Mutations in an antibody Fv modelled against a Bacillaceae UPF0223 family protein

A glutamate on one of the target's helices marks the binding site, offering a negative charge beside a stretch of aliphatic and aromatic side chains. The target is a UPF0223 family protein from Bacillaceae, and the binder is an antibody Fv. All structures and binding effects described here are predicted by computation, not measured in a laboratory.

Target sequence: MSDQVYFPISQNWSTEEVIDVVQFFEVVHQAYMKGASREEIMSAYRAFQQVVPSKSEEKQHFKEYEKQSGEIPFYVVRNAKQAKAGAIIRMN

Starting design: VH: EVQLLESGGGLVQPGGSLRLSCAVSGITYSNIFMNWVRQAPGKGLEWIGIIIGPIAYNYATWAKGRFTISRDNSKNTVYLQMNSLRAEDTAVYYCARFERGPDGTITLGLWGQGTLVTVSS VL: DIQMTQSPSSVSASVGDRVTITCQSSPSNSKIYKSWYQQKPGKAPKLLIYEISTLASGVPSRFSGSGSGTDFTLTISSLQPEDFATYYCGGLILGLLIGTFGGGTKVEIK

Folding the sequences together gives this model.
Amino acid sequence: MSDQVYFPISQNWSTEEVIDVVQFFEVVHQAYMKGASREEIMSAYRAFQQVVPSKSEEKQHFKEYEKQSGEIPFYVVRNAKQAKAGAIIRMN
Amino acid sequence: EVQLLESGGGLVQPGGSLRLSCAVSGITYSNIFMNWVRQAPGKGLEWIGIIIGPIAYNYATWAKGRFTISRDNSKNTVYLQMNSLRAEDTAVYYCARFERGPDGTITLGLWGQGTLVTVSS
Amino acid sequence: DIQMTQSPSSVSASVGDRVTITCQSSPSNSKIYKSWYQQKPGKAPKLLIYEISTLASGVPSRFSGSGSGTDFTLTISSLQPEDFATYYCGGLILGLLIGTFGGGTKVEIK
């Protein structure tokens, strides 16, 4: 028995847009695993913002990801923004 | 160089279960879409399902309920769990992955060599 | 699910011939990622064309793709001996996480 998780992918997005959004959440996940560089996080976040420019939509996607994963994208981005160049962001 | 290697195929009786693996080598993380595709002997390609990112997946309607895709990031491996197998599930099973090319374009250009599953009494 | 209706199912042709293979997709209102694959016996499929008309790396210029609306085609302008293979169209809607393939076209030497 499996639970099918359909994470917030919009049917209106192109292939490239879906991949950019997924890459961002993958980098968030890496920050919770072995860590991710500030530069990787900020690069992926900028690509995500091009697909999801509305802050209210961003919050919705972040909340849905957190609900399903337990990981908090907002904190990952915040920590990367506050870090020095080259820092590795590692969430517990 | 990134490579995909399917494994876990073999002979199984009708009603049985089997788990296939798709190992990704040549990179240190698994963050790109992985598709499972099968091909019965002498027949065409049939899309099974996709996993994307850390938690999202979907399946062809005929596969829902019997087939489950999962991944283990620590092993850079994606799995296909197949249950309640039938003779018509006999096929070569491929994994296939989207990649972003040097110019930023997206291709489904990376395929494994396939692993054979035979469902027979 | 996406439906891909591919035609013809087979083509008997000579070296030098022009070969055209067609796919129709449904539903017509979706952003379907459309591609063409070549497969030789005992081998995995090989991507030829993606996004309707863009050649994959290393694919000869005799291959071309075109299309509009629900119809898209693969054309081999002058068939070479190495082009005898089975060809598949493929479709994927990543926003809905669904995909499919056409039924295939076997290109055989006449």

Numbering is sequential along each chain. HC and LC denote the binder's heavy and light chains, and residues without a chain label belong to the target.

In the starting design, that glutamate, Glu26, forms a salt bridge with HC Arg71 in the framework. CDR-H2 lies against Val22, Phe25, His29, Tyr65 and the target's N-terminal loop. CDR-H3 and CDR-L3 cover the helical stretch from Thr15 to Asp20. Each variant is built on, and compared with, the current lead, which is initially this design.

Variant 1. HC R100L + LC L97K is predicted to bind more weakly, and the starting design remains the current lead. HC Arg100 in CDR-H3 forms a salt bridge with Asp20, which leucine cannot do, while LC Leu97 in CDR-L3 rests against Tyr6. The variant has no reliable placement on the target, so its new contacts are unknown.

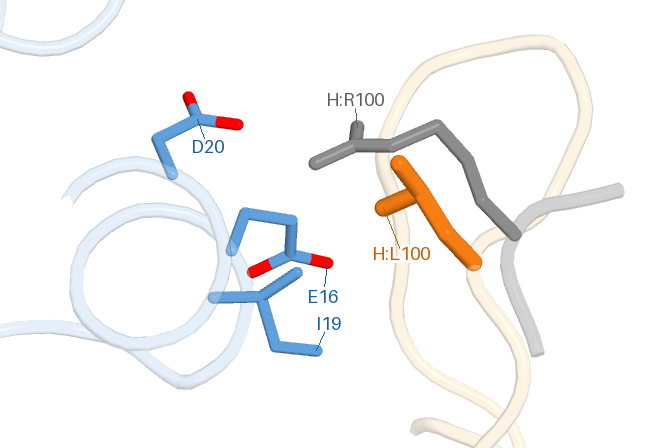
HC R100L, overlaid on the earlier pose near Glu16, Ile19 and Asp20, with the old side chain gray, the new one orange and target residues blue. These views use one predicted model apiece and draw its polar contacts as dashes; only those that persist from model to model count as bonds in the text.

Variant 2. HC Y29E + HC Y57K is predicted to bind more tightly and becomes the current lead. In CDR-H1, HC Glu29 forms a salt bridge with Lys34, where the tyrosine only grazed Gln30, and HC Ile32 gains contact with Gln23. In CDR-H2, HC Lys57 only brushes Val5, giving up the tyrosine's packing and backbone hydrogen bond there. The new charge pair may outweigh that loss, although neither mutation is tested alone.

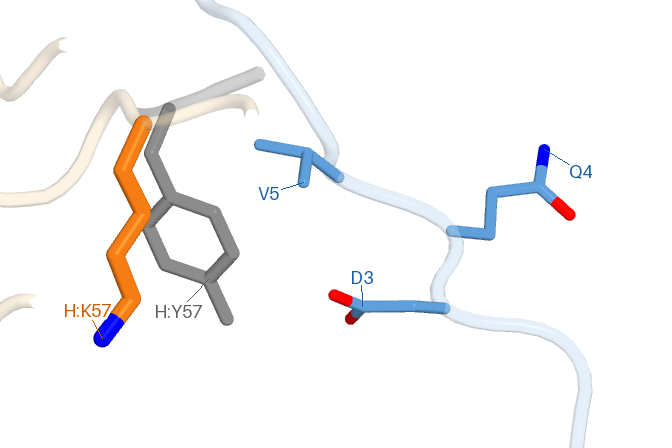
HC Y57K beside Asp3, Gln4 and Val5.

Variant 3. HC A56I + LC L97A leaves predicted binding about the same and is not kept. In CDR-H2, HC Ile56 meets Tyr6, Pro8 and Ile9 instead of the alanine's partner, Phe7. LC Ala97 loses the leucine's faint touch on Ile9, and HC Asn73 in the framework loses its hydrogen bond to His29. Gains and losses appear to cancel.

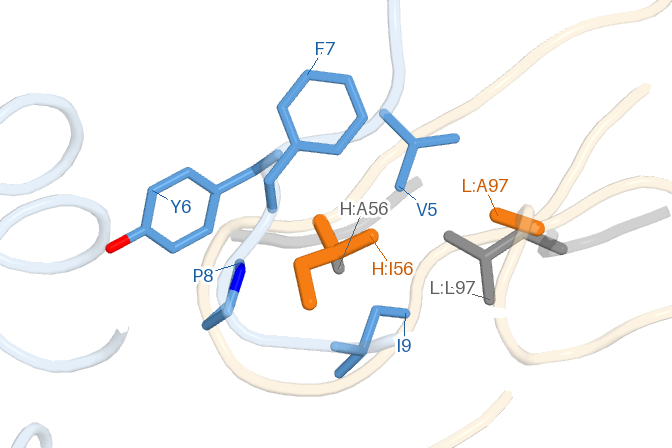
HC A56I and LC L97A along the target loop from Val5 to Ile9.

Variant 4. With HC I52V + HC I55P, the modelled interaction gets much weaker, and both mutations are dropped. In the current lead, these CDR-H2 isoleucines cover Val22 (HC Ile52) and Tyr65 and Gln68 (HC Ile55). No dependable pose emerges. Valine shortens one hydrophobic contact and proline restricts the backbone, so either could disturb the loop's fit.

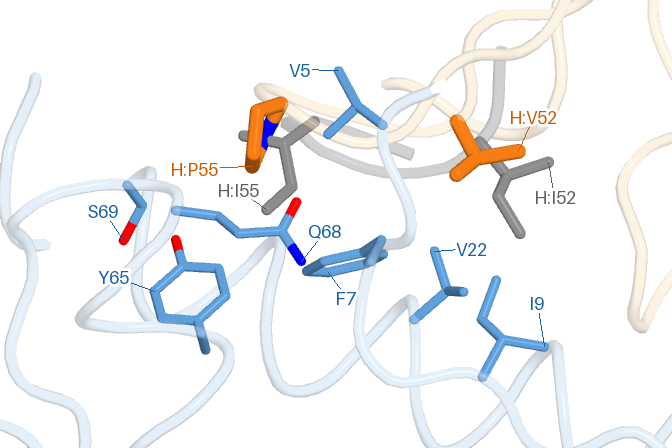
HC I52V and HC I55P with Phe7, Val22, Tyr65 and Gln68.

Variant 5. The predicted effect of HC Y59W + HC R100S is negative, so the current lead stands. HC Tyr59 in CDR-H2 only skims Asp3, and tryptophan finds no lasting partner. HC Ser100 likewise makes no stable contact, removing the Asp20 salt bridge. The binder shifts: HC Ile55 reaches His29 and HC Ala56 makes a backbone hydrogen bond to Glu26, but HC Pro54 leaves Phe25 and Glu26, and HC Ile32 leaves Gln23.

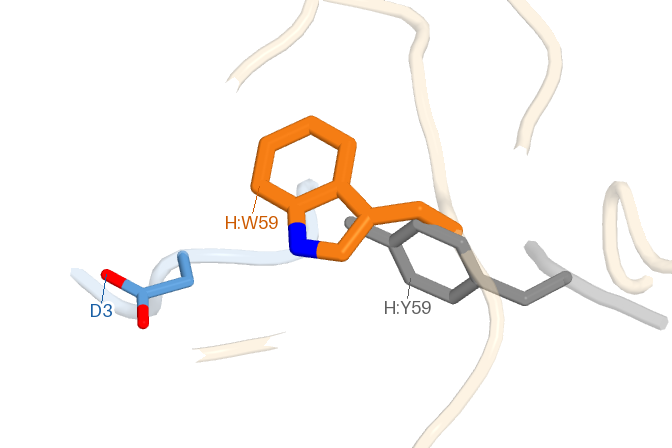
HC Y59W next to Asp3.

Variant 6. HC E29W + HC N58I is predicted to bind far worse and is discarded. Tryptophan removes the charge that pairs HC Glu29 with Lys34, while HC Asn58 in CDR-H2 has only a marginal contact with Val5 to lose. The lost salt bridge is a plausible cause, but the variant's position is too uncertain to confirm it.

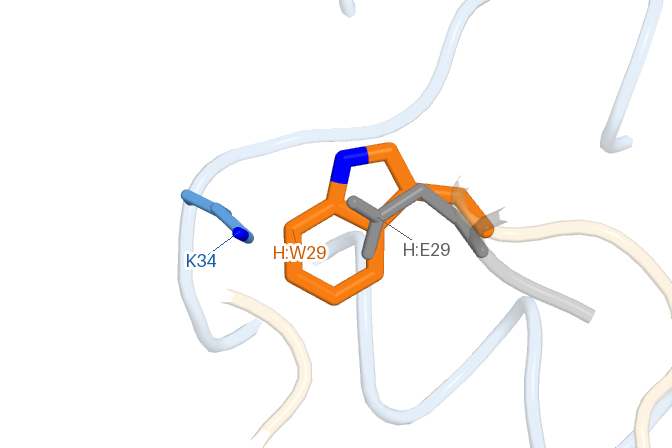
HC E29W near Lys34.

Variant 7. HC F33W + HC P54N is predicted to diminish binding sharply and is not carried forward. HC Phe33 in CDR-H1 lies on Ile19, and HC Pro54 in CDR-H2 nestles among Phe25, Glu26, His29 and Tyr65. The model cannot place the variant with confidence. A larger ring may crowd the helix, and asparagine may suit the largely aromatic patch poorly.

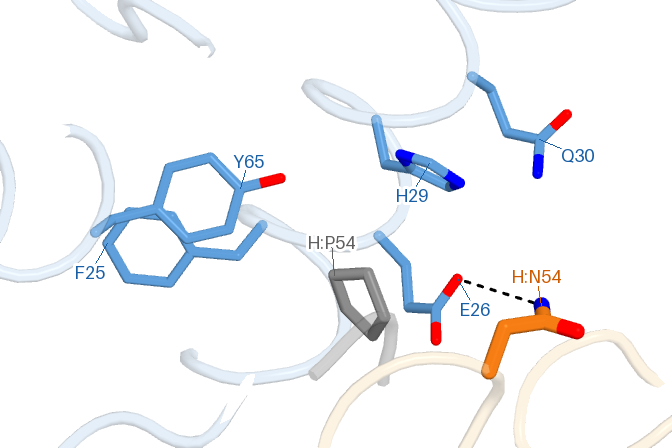
HC P54N among Phe25, Glu26, His29 and Tyr65.

Variant 8. For HC P54F + LC L96Q, the modelled interaction gets weaker, leaving the current lead in place. HC Phe54 touches His29 and makes a backbone hydrogen bond to Glu26, but lacks the proline's contacts with Phe25 and Tyr65. HC Asn73 also loses its bond to His29. In CDR-L3, LC Gln96 meets Gln11 just as leucine does, so a poor fit of the bulky ring seems the likelier cause.

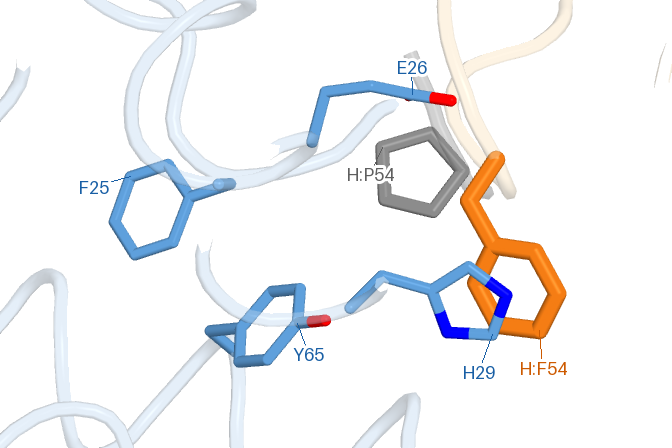
HC P54F with Phe25, Glu26, His29 and Tyr65.

Variant 9. HC K57L + HC R100G is predicted to bind much more weakly and is set aside. HC Lys57 has only slight contact with Val5, whereas glycine at HC 100 removes the Asp20 salt bridge and may loosen CDR-H3. No credible pose is found, and the two effects cannot be separated.

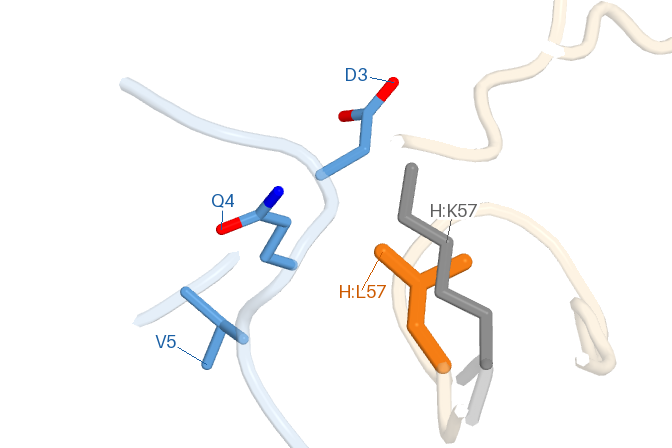
HC K57L beside Asp3, Gln4 and Val5.

Variant 10. HC I32V + HC I55L has an essentially neutral predicted effect, and the current lead is retained. HC Val32 in CDR-H1 loses the isoleucine's contacts with Val22, Gln23 and Glu26, and the bond from HC Asn73 to His29 disappears. HC Leu55 keeps Tyr65 and Gln68 and adds Phe7 and Ser69, which may compensate.

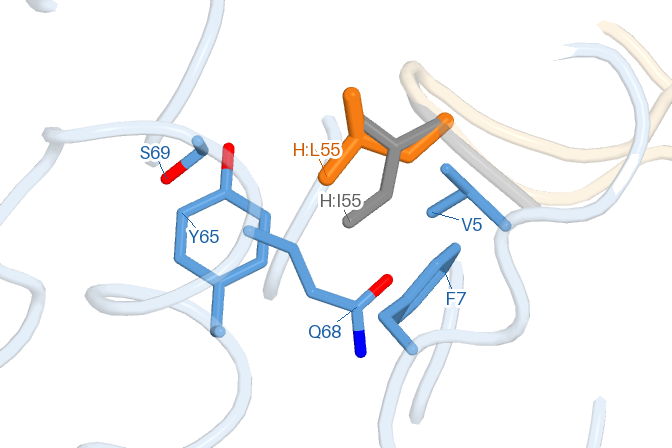
HC I55L with Phe7, Tyr65, Gln68 and Ser69.

Variant 11. The predicted effect of HC K57R + LC G95L is strongly negative, and neither mutation is kept. Arginine preserves the charge at HC 57, near Val5. Leucine adds bulk in CDR-L3, where LC Gly95 lightly touches Ile9, Ser10, Gln11 and Val18. The variant has no trustworthy pose, and the old contacts do not explain so large a loss.

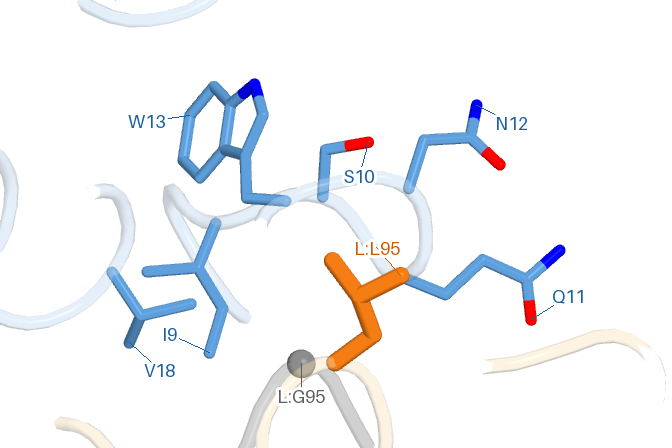
LC G95L, overlaid on the earlier pose near Ile9, Ser10, Gln11 and Val18.

Variant 12. HC P54T + LC E51H is predicted to bind about as well as the current lead and does not replace it. HC Thr54 trades the proline's packing for hydrogen bonds to Glu26. In CDR-L2, LC His51 makes no steady contact but removes a negative charge near Glu16. The binder shifts, moving HC Ile55 from Gln68 onto Phe25, Glu26 and His29. Loss of the HC Arg71 salt bridge to Glu26 and the HC Ile32 contact with Gln23 may offset the gains.

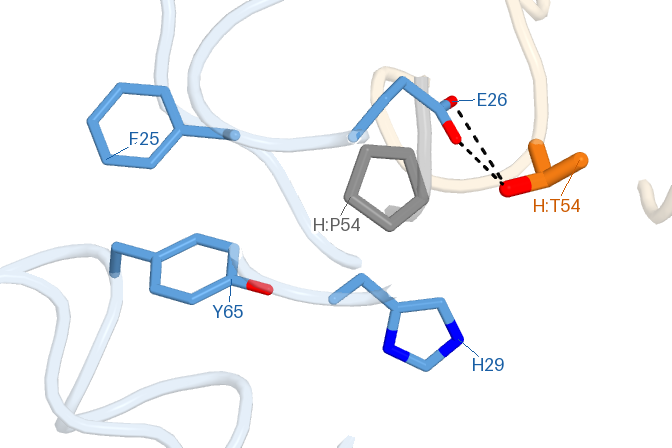
HC P54T with Phe25, Glu26, His29 and Tyr65.

Variant 13. HC E29V + LC L94W is predicted to bind worse and is dropped. HC Val29 cannot pair with Lys34. In CDR-L3, LC Leu94 spans Thr15, Val18 and Ile19, but tryptophan retains only Val18, suggesting that the ring is too large here. The pose moves, pulling HC Pro54 from Phe25 and Tyr65, and HC Ile32 from Gln23.

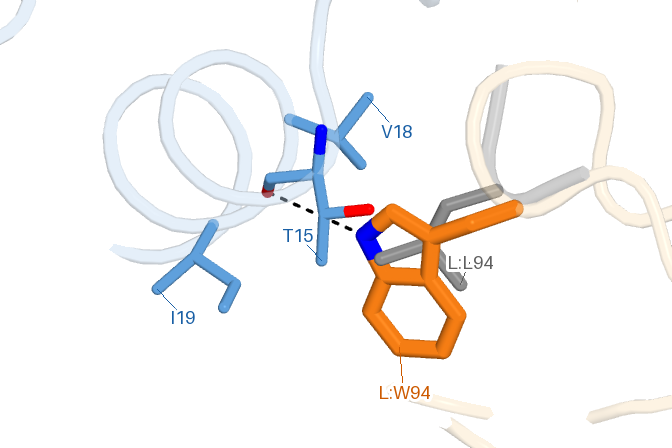
LC L94W against Thr15, Val18 and Ile19.

Variant 14. With HC R100Y + LC L94G, the modelled interaction gets far weaker, so the current lead is unchanged. HC Tyr100 lies on Ile19 but gives up the Asp20 salt bridge. LC Gly94 loses the leucine's hold on the helix and merely grazes Gln11. In the shifted pose, HC Asn73 loses His29, and the separation of LC Glu51 from the like-charged Glu16 apparently cannot make up for these losses.

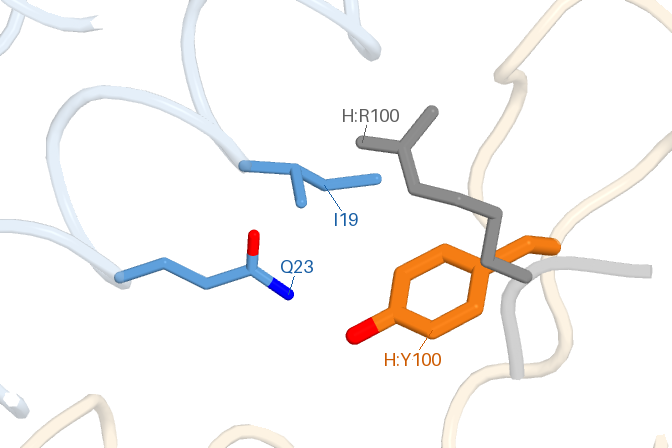
HC R100Y near Ile19 and Gln23, with the old binder overlaid on the new pose.

Variant 15. HC F33V + HC G53D is predicted to bind far more weakly and is discarded. Valine shrinks the side chain that covers Ile19. HC Gly53 in CDR-H2 just touches Val22 and Glu26, so aspartate would bring both bulk and a repelling charge there. This remains an inference, since the variant does not settle into a reliable pose.

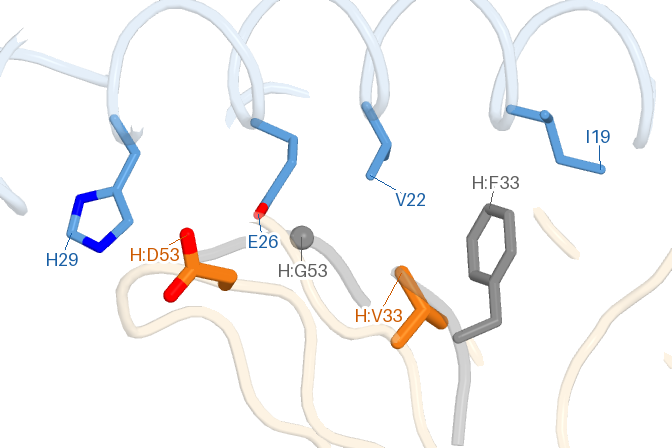
HC F33V and HC G53D, overlaid on the earlier pose near Ile19, Val22, Glu26 and His29.

Variant 16. HC A56F + LC G95Y is predicted to boost binding and becomes the current lead. Where alanine meets only Phe7, HC Phe56 reaches Pro8, Phe25 and Tyr65. LC Tyr95 replaces the glycine's glancing contacts with packing on Ile9 and Gln11 and a hydrogen bond to Gln11, while LC Leu96 loses that residue. Aromatic rings may suit these sites better than the isoleucine and leucine of variants 3 and 11, although the gain cannot be assigned to either ring alone.

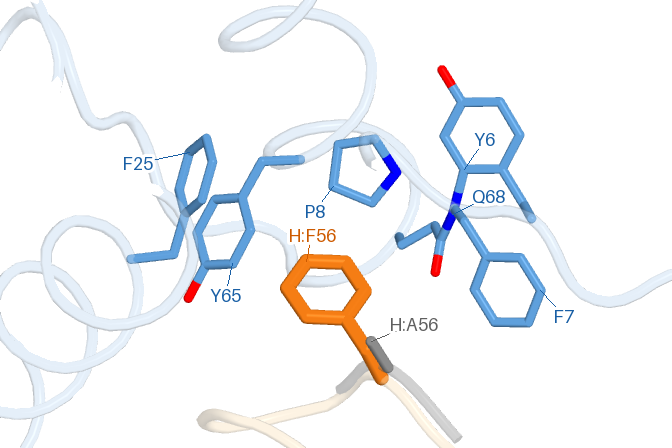
HC A56F among Phe7, Pro8, Phe25 and Tyr65.

Variant 17. HC S30R + HC N31I is predicted to bind better and takes over as the current lead. In CDR-H1, HC Arg30 lies against Gln23, where serine only brushed Gln23 and Glu26. HC Asn31 has no steady contact in the preceding lead, but isoleucine covers Val22, Gln23 and Glu26. HC Ile32 gives up Glu26, and Ile19 passes from HC Phe33 and HC Ile106 to HC Arg100. Fuller coverage of the helix probably explains the gain.

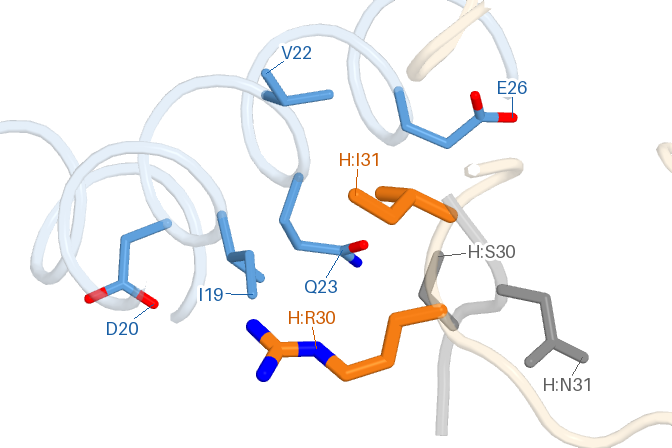
HC S30R and HC N31I along the helix bearing Ile19, Val22, Gln23 and Glu26.

The best design overall is variant 17, carrying HC Y29E + HC S30R + HC N31I + HC A56F + HC Y57K + LC G95Y. It is predicted to bind far more tightly than the starting design, and its interface is modelled with confidence.

Final design: VH: EVQLLESGGGLVQPGGSLRLSCAVSGITERIIFMNWVRQAPGKGLEWIGIIIGPIFKNYATWAKGRFTISRDNSKNTVYLQMNSLRAEDTAVYYCARFERGPDGTITLGLWGQGTLVTVSS VL: DIQMTQSPSSVSASVGDRVTITCQSSPSNSKIYKSWYQQKPGKAPKLLIYEISTLASGVPSRFSGSGSGTDFTLTISSLQPEDFATYYCGGLILYLLIGTFGGGTKVEIK

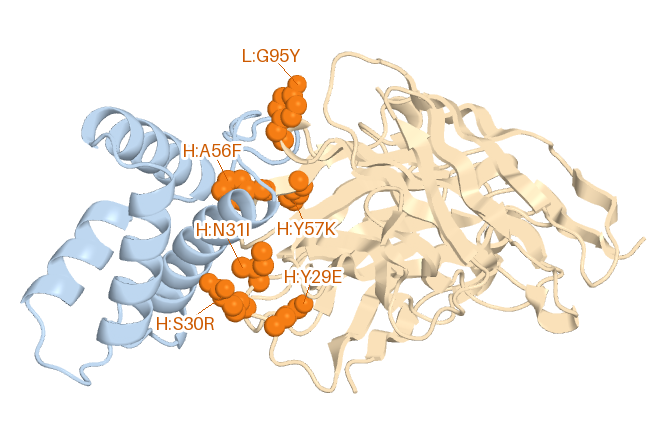
The whole final complex, with the target pale blue, the binder pale orange and side chains that differ from the start as orange spheres.

The predictions favor hydrophobic coverage of the helix around Val22 and the neighboring aromatic patch. HC Ile31 and HC Ile52 cover Val22, compact HC Pro54 fits against Phe25, His29 and Tyr65, and isoleucine or possibly leucine at HC 55 reaches Tyr65 and Gln68. Aromatic side chains are favored toward the N-terminal loop, with HC Phe56 at Phe7 and Pro8, and LC Tyr95 at Ile9 and Gln11. A medium-sized aliphatic residue, LC Leu94, suits Thr15 and Val18.

They also favor positive charge opposite the target's acidic residues. HC Arg71 pairs with Glu26, and HC Arg100 pairs with Asp20 in earlier leads and Glu16 in the final design. Every variant replacing HC Arg100 is predicted to bind worse, as are both that replace HC Glu29, although the latter's salt bridge to Lys34 is not among the final contacts.

The changes to avoid are loss of those charges, acid near Glu26, proline at HC 55, a bulky ring at HC 54, and much larger or smaller side chains at HC 33 and LC 94. Because every variant pairs two mutations, these single-position preferences remain inferences.